# Varying a minibinder against a Brix domain protein

The target was the Brix domain-containing ribosomal biogenesis protein from Methanothrix.

Target sequence: MLVTTSRDPSAKARRLGKALALFLSVPYVNRGKQSPSDDDTWLVVVEDHGNPRGLVKRSNGLDEQLSFKVVLEPMPAKGRSKKIVSVVTGRMEEALPIARFFELEWQESLAHQPLRALVVASGEIDFVDEDEAKFRLKIC

Starting minibinder sequence: MANWFLRYLGRVGDDEVRYYLGENAAFTVRALRRGQVDPELARRVYERYRHLMPPEVARAFEEFLRRAQ

The predicted pose of the binder on its target:
């Protein structure tokens, strides 16, 4: 799985793409420098008037979109994060579709003490690492 | 996770707080016993939400706050 943006991305889209790639422990690819193989799944940050508004997942010629508004902006990347497999937590009805979209394990609660998680609740996804939300998306 | 979780309780209503403290009781007790929680945050959560806590969670908060004095 690889993260990229549309061509000529806004600063916000580039920052979100890099934060997402860092969080998911996957490569961030500059659009137009390298084409991933057809075996790759792409997460493409898409924007509207310079504001990130969704992710398009492209896999095997099929597109699936997650639409959102950024309600907590990621900070610019500092240093390197440890490579950690994230999980998705939350009630099945909200969290399982998100887990499927990101191709991550779903866990109903924090009982397994995940180090890094997408916490899905009340129409929002908190990207939690190092005991804090790194960024937050409100699903549209 | 523990400090984020305790801050998150402040973003939801009392019914949700009761639900999450129940669902994450073992996690919360463990974090408190291991000292993985900011004492000021724990005090605020306990004072505001003690009436919503399962007994084992309330006891874990009380023990933690006593040690943190």
């Amino acid at each position: 799985m690889l993260v990229t943006t549309s061509r000529d991305p806004s600063a916000k889209a580039r920052r979100l793409g890099k934060a997402l790639a860092l969080f998911l422990s996957v490569p961030y690819v500059n659009r137009g420098k390298q084409s991933p193989s057809d075996d790759d799944t792409w997460l493409v940050v898409v924007e509207d008037h310079g504001n990130p508004r969704g992710l398009v997942k492209r896999s095997n010629g099929l597109d699936e979109q997650l639409s959102f508004k950024v309600v907590l902006e990621p900070m610019p990347a500092k240093g390197r994060s440890k490579k950690i497999v994230s999980v998705v937590t939350g009630r099945m009805e909200e969290a399982l579709p998100i887990a499927r979209f990101f191709e991550l394990e779903w866990q109903e609660s924090l009982a397994h003490q995940p180090l890094r998680a997408l916490v899905v609740a009340s129409g929002e996804i908190d990207f939690v690492d190092e005991d804090e939300a790194k960024f937050r998306l409100k699903i549209c | 996770m523990a400090n984020w979780f305790l801050r998150y309780l402040g973003r939801v209503g009392d019914d949700e707080v009761r639900y999450y403290l129940g669902e994450n009781a073992a996690f919360t007790v463990r974090a408190l016993r291991r000292g993985q929680v900011d004492p000021e945050l724990a005090r605020r959560v306990y004072e505001r939400y003690r009436h919503l806590m399962p007994p084992e969670v309330a006891r874990a908060f009380e023990e933690f706050l006593r040690r943190a004095q």

All structures and binding effects described here were predicted by computation, not measured.

## The N-terminus and the face of helix 2

The first variant combined M1K, in the binder's opening loop, with R7H in helix 1. M1 had rested against target L110 and V128, and both old residues had hydrogen-bonded to target D131. Predicted affinity fell, so the starting design remained the current lead. The variant could not be placed reliably on the target. A charged lysine may have suited the hydrophobic patch poorly, or histidine may have lacked arginine's reach.

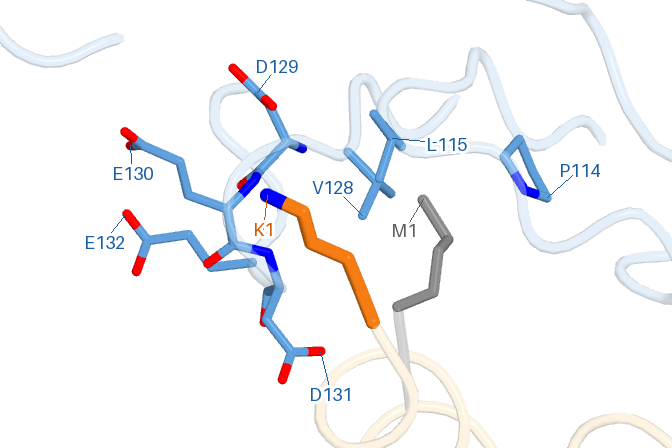
M1K overlaid on the lead's pose near target V128 and D131, with the old side chain gray, the new one orange and target residues blue. Dashes in these pictures mark polar contacts in a single prediction; the text follows the consensus of the predictions, so the two can differ.

Y19D and F27M both altered helix 2, where Y19 had grazed target R91 and E108, and F27 had lain against target L110 and Q113. This pair was predicted to bind more weakly than the current lead. No dependable binding geometry emerged, and although losing the ring over L110 was a plausible cost, the two effects could not be separated.

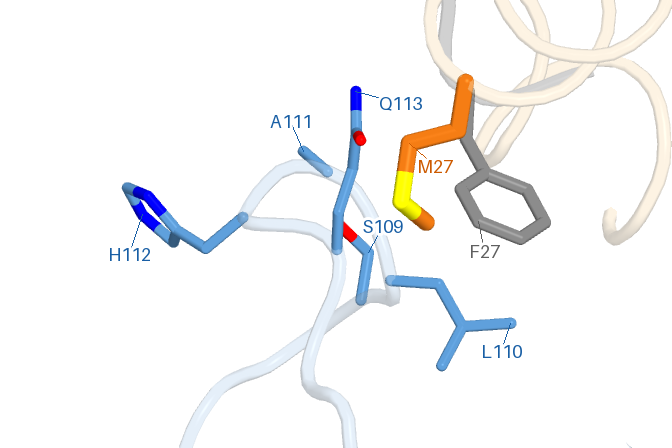
F27M overlaid on the lead's pose beside target L110 and Q113.

A2Y enlarged a helix 1 residue whose backbone had hydrogen-bonded to target D131. With this replacement alone, predicted affinity decreased. The new contacts were uncertain, but a bulky ring may have been hard to accommodate where the start of the helix approached the target.

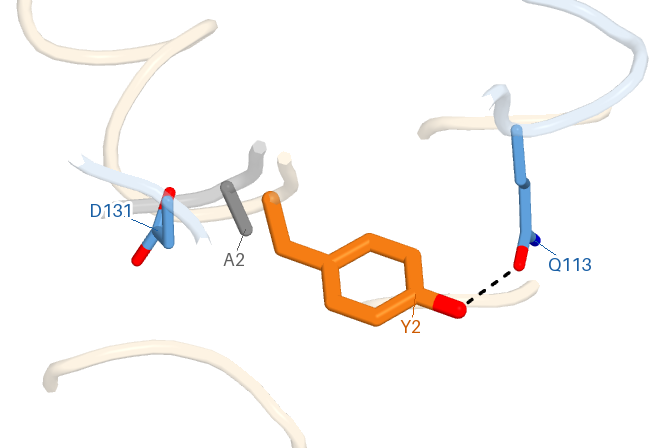
A2Y with target Q113 and D131.

R7H appeared again, now with N24E in helix 2. R7 had hydrogen-bonded to the backbone of target D131, while N24 had touched target L110 and bonded to its backbone. Predicted affinity fell, and the binding geometry was unresolved. Glutamate's side chain cannot normally donate a hydrogen bond as asparagine's can, so either replacement might have removed a link to the target backbone.

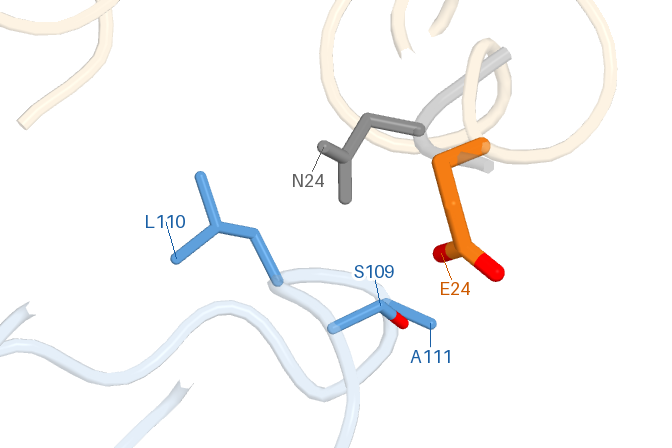
N24E overlaid on the lead's pose beside target S109, L110 and A111.

The next variant carried N3F, Y19S and N24F. In helix 1, N3 had bonded to target D131 through both backbone and side chain. Y19 had skimmed target R91 and E108, and N24 had bonded to target L110. The variant was predicted to bind more weakly. Its placement was unclear, but phenylalanine has no polar group, so losing the asparagines' side-chain bonds probably contributed.

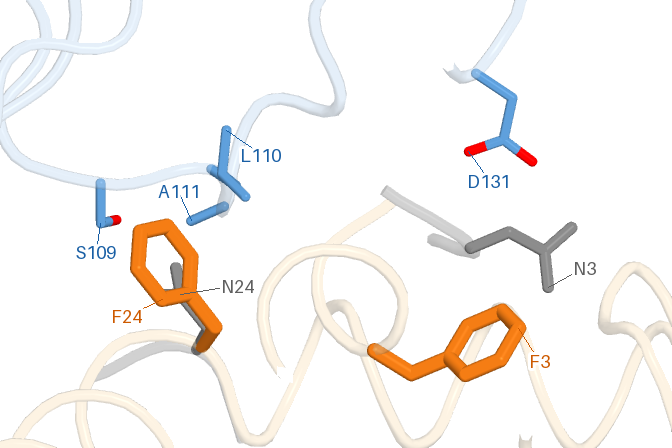
N24F and N3F overlaid on the lead's pose with target L110 and D131.

N3R and F5L changed two helix 1 residues, the asparagine bonded to target D131 and the phenylalanine leaning on target L110. Predicted affinity decreased, with no trustworthy picture of the new contacts. Although arginine complements aspartate in charge, it may have been too long for this close approach, and leucine may have covered L110 less well.

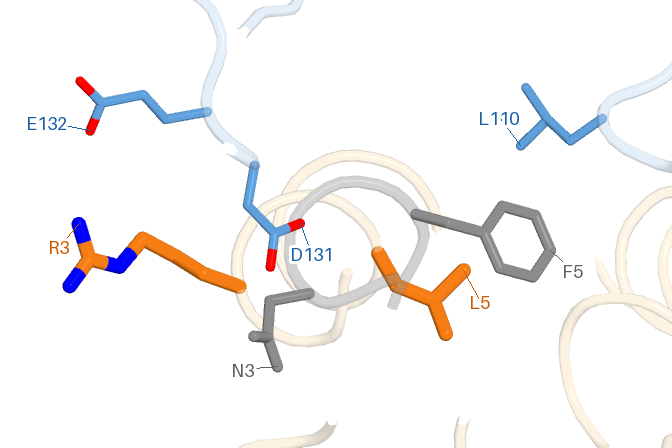
N3R and F5L overlaid on the lead's pose with target L110, D131 and E132.

A2R, N24I and R30N spanned both helices. A2 had bonded to target D131 and N24 to target L110, while R30, in helix 2, had lain along target Q113. Together they were predicted to bind more weakly than the current lead, in no well-defined orientation. Isoleucine's lack of a hydrogen-bonding side chain was one possible cause among several.

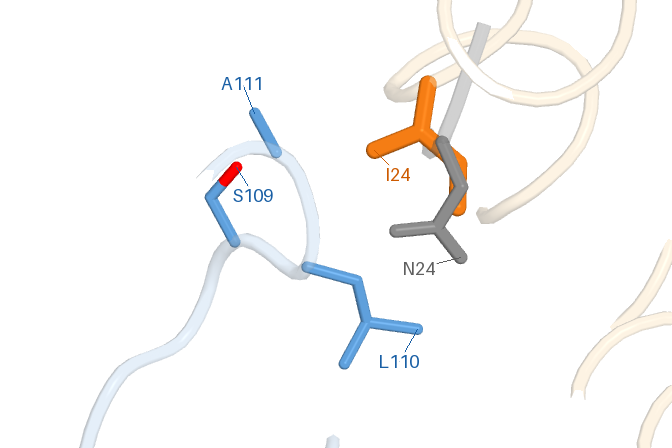
N24I with target S109, L110 and A111.

## The start of helix 1 and the target's strands

M1W, W4Y and P39V came together. M1 had touched target L110 and V128. W4, in helix 1, had covered target V119, D126, V128 and E132 and hydrogen-bonded to D126 and D131, whereas P39 in helix 3 had made no lasting contact. Predicted affinity fell. Without a reliable complex, crowding at position 1, a changed fit at position 4 and a disturbed helix 3 all remained possible.

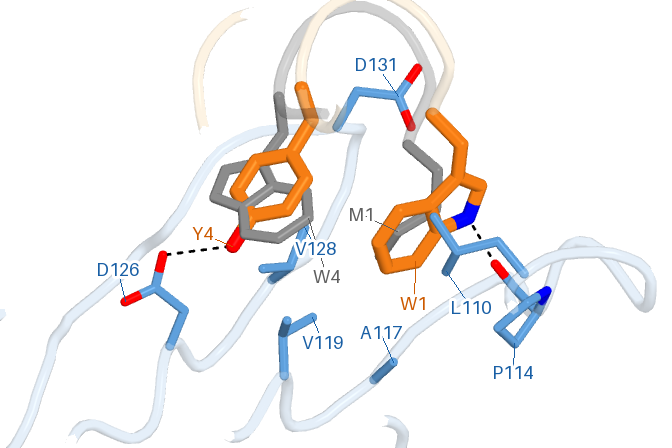
M1W and W4Y with target L110, V119, D126, V128 and D131.

M1G removed the side chain that had nestled against target L110 and V128. This variant was predicted to bind more weakly, and its position on the target was uncertain. As a lone replacement, it suggested that methionine supplied useful hydrophobic contact, though glycine's flexibility might also have loosened the backbone bond to target D131.

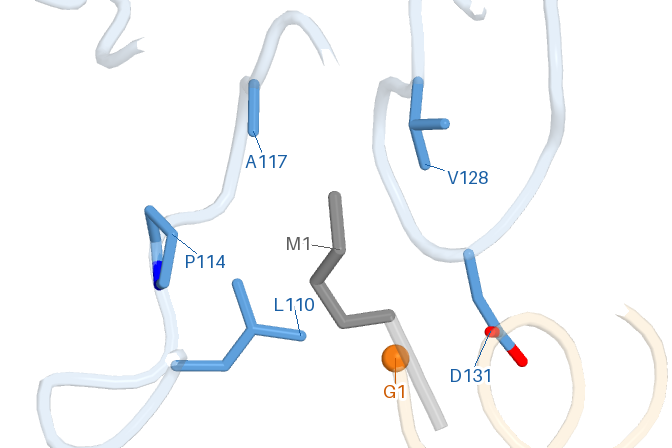
M1G with target L110, A117, V128 and D131.

A2S was paired with R34K in helix 2. A2 had made its backbone bond to target D131, and R34 had only brushed target Q113. Predicted affinity decreased despite the mild chemistry of both replacements. No reliable new contacts were available to explain why.

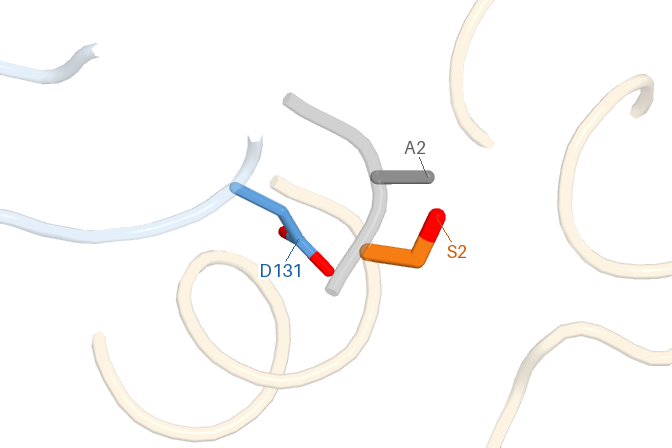
A2S beside target D131.

M1Y and W4R replaced two residues that shared target V128, with M1 also reaching target L110 and W4 reaching target V119 and D126. Predicted affinity fell, leaving the starting design as the current lead. The variant had no clear binding mode. Arginine could in principle pair with D126, but its charge probably suited the two valines less well than an aromatic ring did.

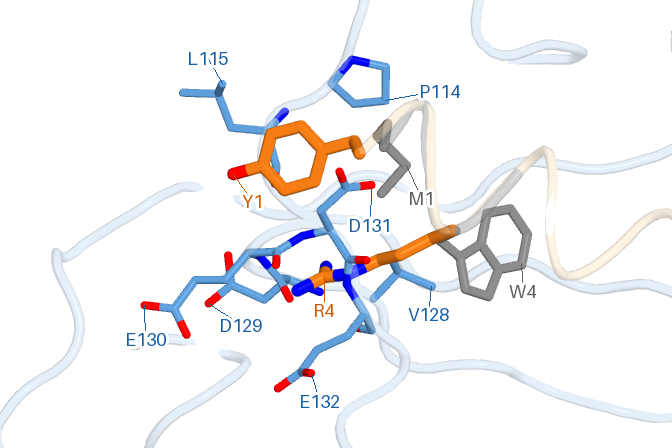
W4R and M1Y overlaid on the lead's pose near target P114, V128, D131 and E132.

Another variant joined W4Y with Y8M and Y19D. W4 had covered target V119 and V128 and bonded to target D126. Y8, further along helix 1, had grazed target A121 and S122, and Y19 had grazed target R91 and E108. Predicted affinity rose sharply, and all three replacements passed into the current lead.

Y4 kept the valine contacts and the hydrogen bonds to target D126 and D131, while M8 lightly touched target V119 and A121. Binder D19 and E23 both formed salt bridges with target R91, and E23 no longer sat near the like charge of target E108, although binder N24 lost its packing against target L110. Better charge pairing may have helped. However, W4Y and Y19D had each appeared in a variant with lower predicted affinity, and Y8M was never tried alone, so none could take sole credit.

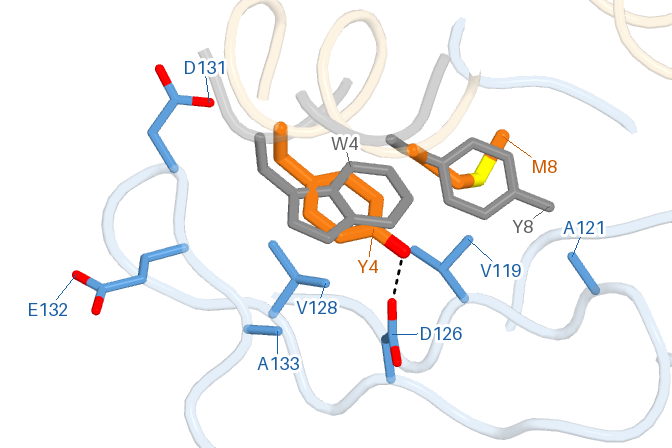
W4Y and Y8M with target V119, A121, D126 and V128.

## Around target R91 and the acidic pair E124 and D126

A2P came with D19Y, which restored the original tyrosine. A2 had bonded through its backbone to target D131, and D19 had formed a salt bridge with target R91. The variant was predicted to bind more tightly and became the current lead.

P2, lacking a backbone NH, only skimmed D131. Y19 lay against target R91 and E108 and hydrogen-bonded to the latter. Binder F5 reached target V119, and binder N24 and Q36 gained hydrogen bonds to the target's E108 backbone and Q113, respectively. Meanwhile, binder E23 lost its bridge to R91, and M1 lost contact with target L110 and P114. Proline may have steadied the start of the helix, or tyrosine may have fitted better in this setting. Either way, the D19 salt bridge appeared dispensable.

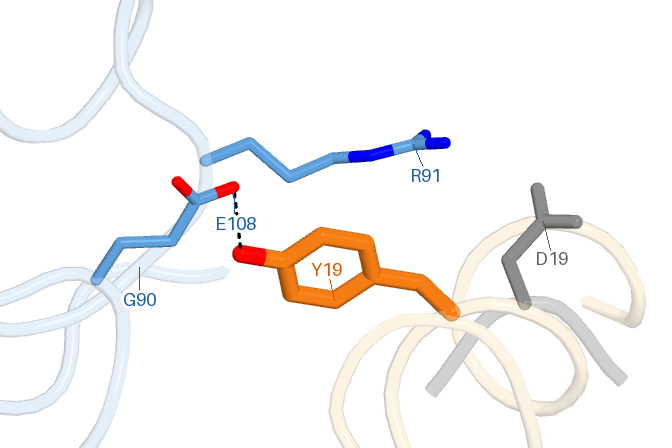
D19Y with target G90, R91 and E108.

R11K changed a helix 1 arginine that had formed salt bridges with target E124 and D126, close to the like charge of target R136. Predicted affinity decreased, so R11 stayed. Lysine kept both bridges, while binder D15 gained a backbone bond to target R91 and binder Q36 lost its bond to target Q113. These contacts did not clearly explain the result, though arginine's broad charged group may have spanned the two acids better.

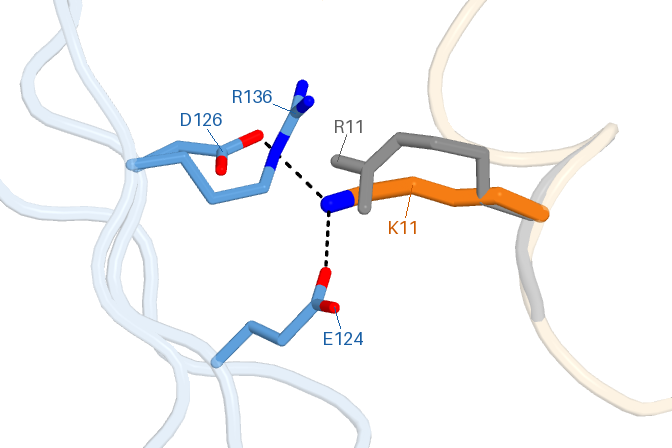
R11K with target E124, D126 and R136.

Y20Q replaced a helix 2 tyrosine that had made only glancing contact with target G90 and V120. Predicted affinity increased greatly, making this variant the current lead. Q20 itself merely brushed target A121. Elsewhere, binder Y4 gained contact with target E132 and A133, and binder E16 traded a hydrogen bond to target S122 for a salt bridge with target R91. The recent contacts of F5 with target V119 and N24 with target E108 disappeared. Removing a bulky, little-used ring may have let neighbouring residues settle more favorably.

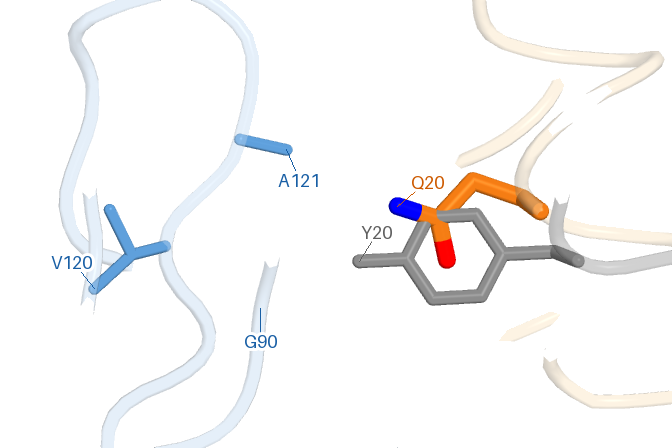
Y20Q with target G90, V120 and A121.

R11E, E16D and Y19L were tried together. R11 had bridged target E124 and D126, E16 had paired with target R91, and Y19 had rested against that same arginine. Predicted affinity fell steeply, and the current lead was kept. E11 formed a salt bridge with target R136 but lost both acidic partners. D16 only grazed target S122, and L19 scarcely reached R91. Binder E23 gained a bridge to R91 and left target E108, which apparently did not compensate. The charge reversal and the two shorter side chains could each have contributed.

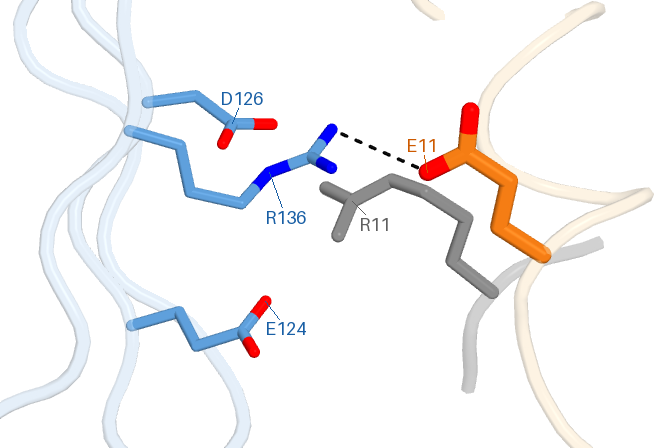
R11E with target E124, D126 and R136.

## The interface as a whole

The best design overall carried A2P, W4Y, Y8M and Y20Q. It was predicted to bind far more tightly than the start, with a confidently modelled interface.

Final sequence: MPNYFLRMLGRVGDDEVRYQLGENAAFTVRALRRGQVDPELARRVYERYRHLMPPEVARAFEEFLRRAQ

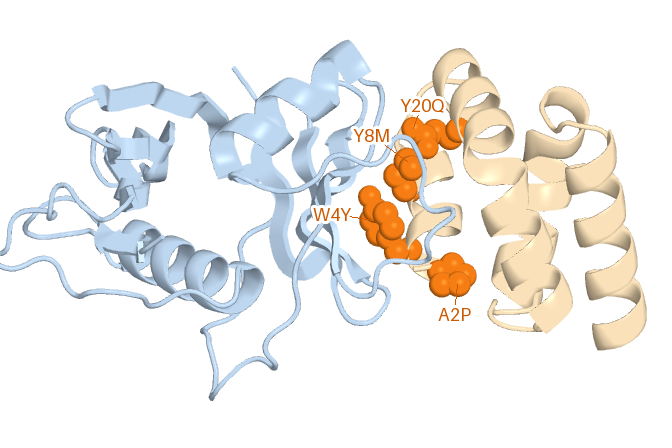
The final complex, with the target pale blue, the binder pale orange and side chains that differ from the start as orange spheres.

The predictions favored a binder whose N-terminal end hydrogen-bonded to target D131 and covered the nearby hydrophobic surface. That meant methionine at position 1 against target L110, A117 and V128, asparagine at position 3, and an aromatic hydrogen-bond donor at position 4 to cover target V119 and V128 while reaching D126. At position 11, arginine was preferred to lysine opposite target E124 and D126.

Further along the binder, the favored design met target R91 with glutamate at position 16 and tyrosine at 19, and carried the smaller glutamine at 20. Binder F5, N24, F27 and R30 held the target loop from S109 to Q113 through packing and hydrogen bonds to its backbone. Of these preferences, only those at positions 1, 11 and 20 were tested singly.

The predictions argued against removing the side chain at position 1 or having tyrosine at 2 or 20. More tentatively, they also disfavored replacing the asparagines at 3 and 24 or reversing the charge at 11.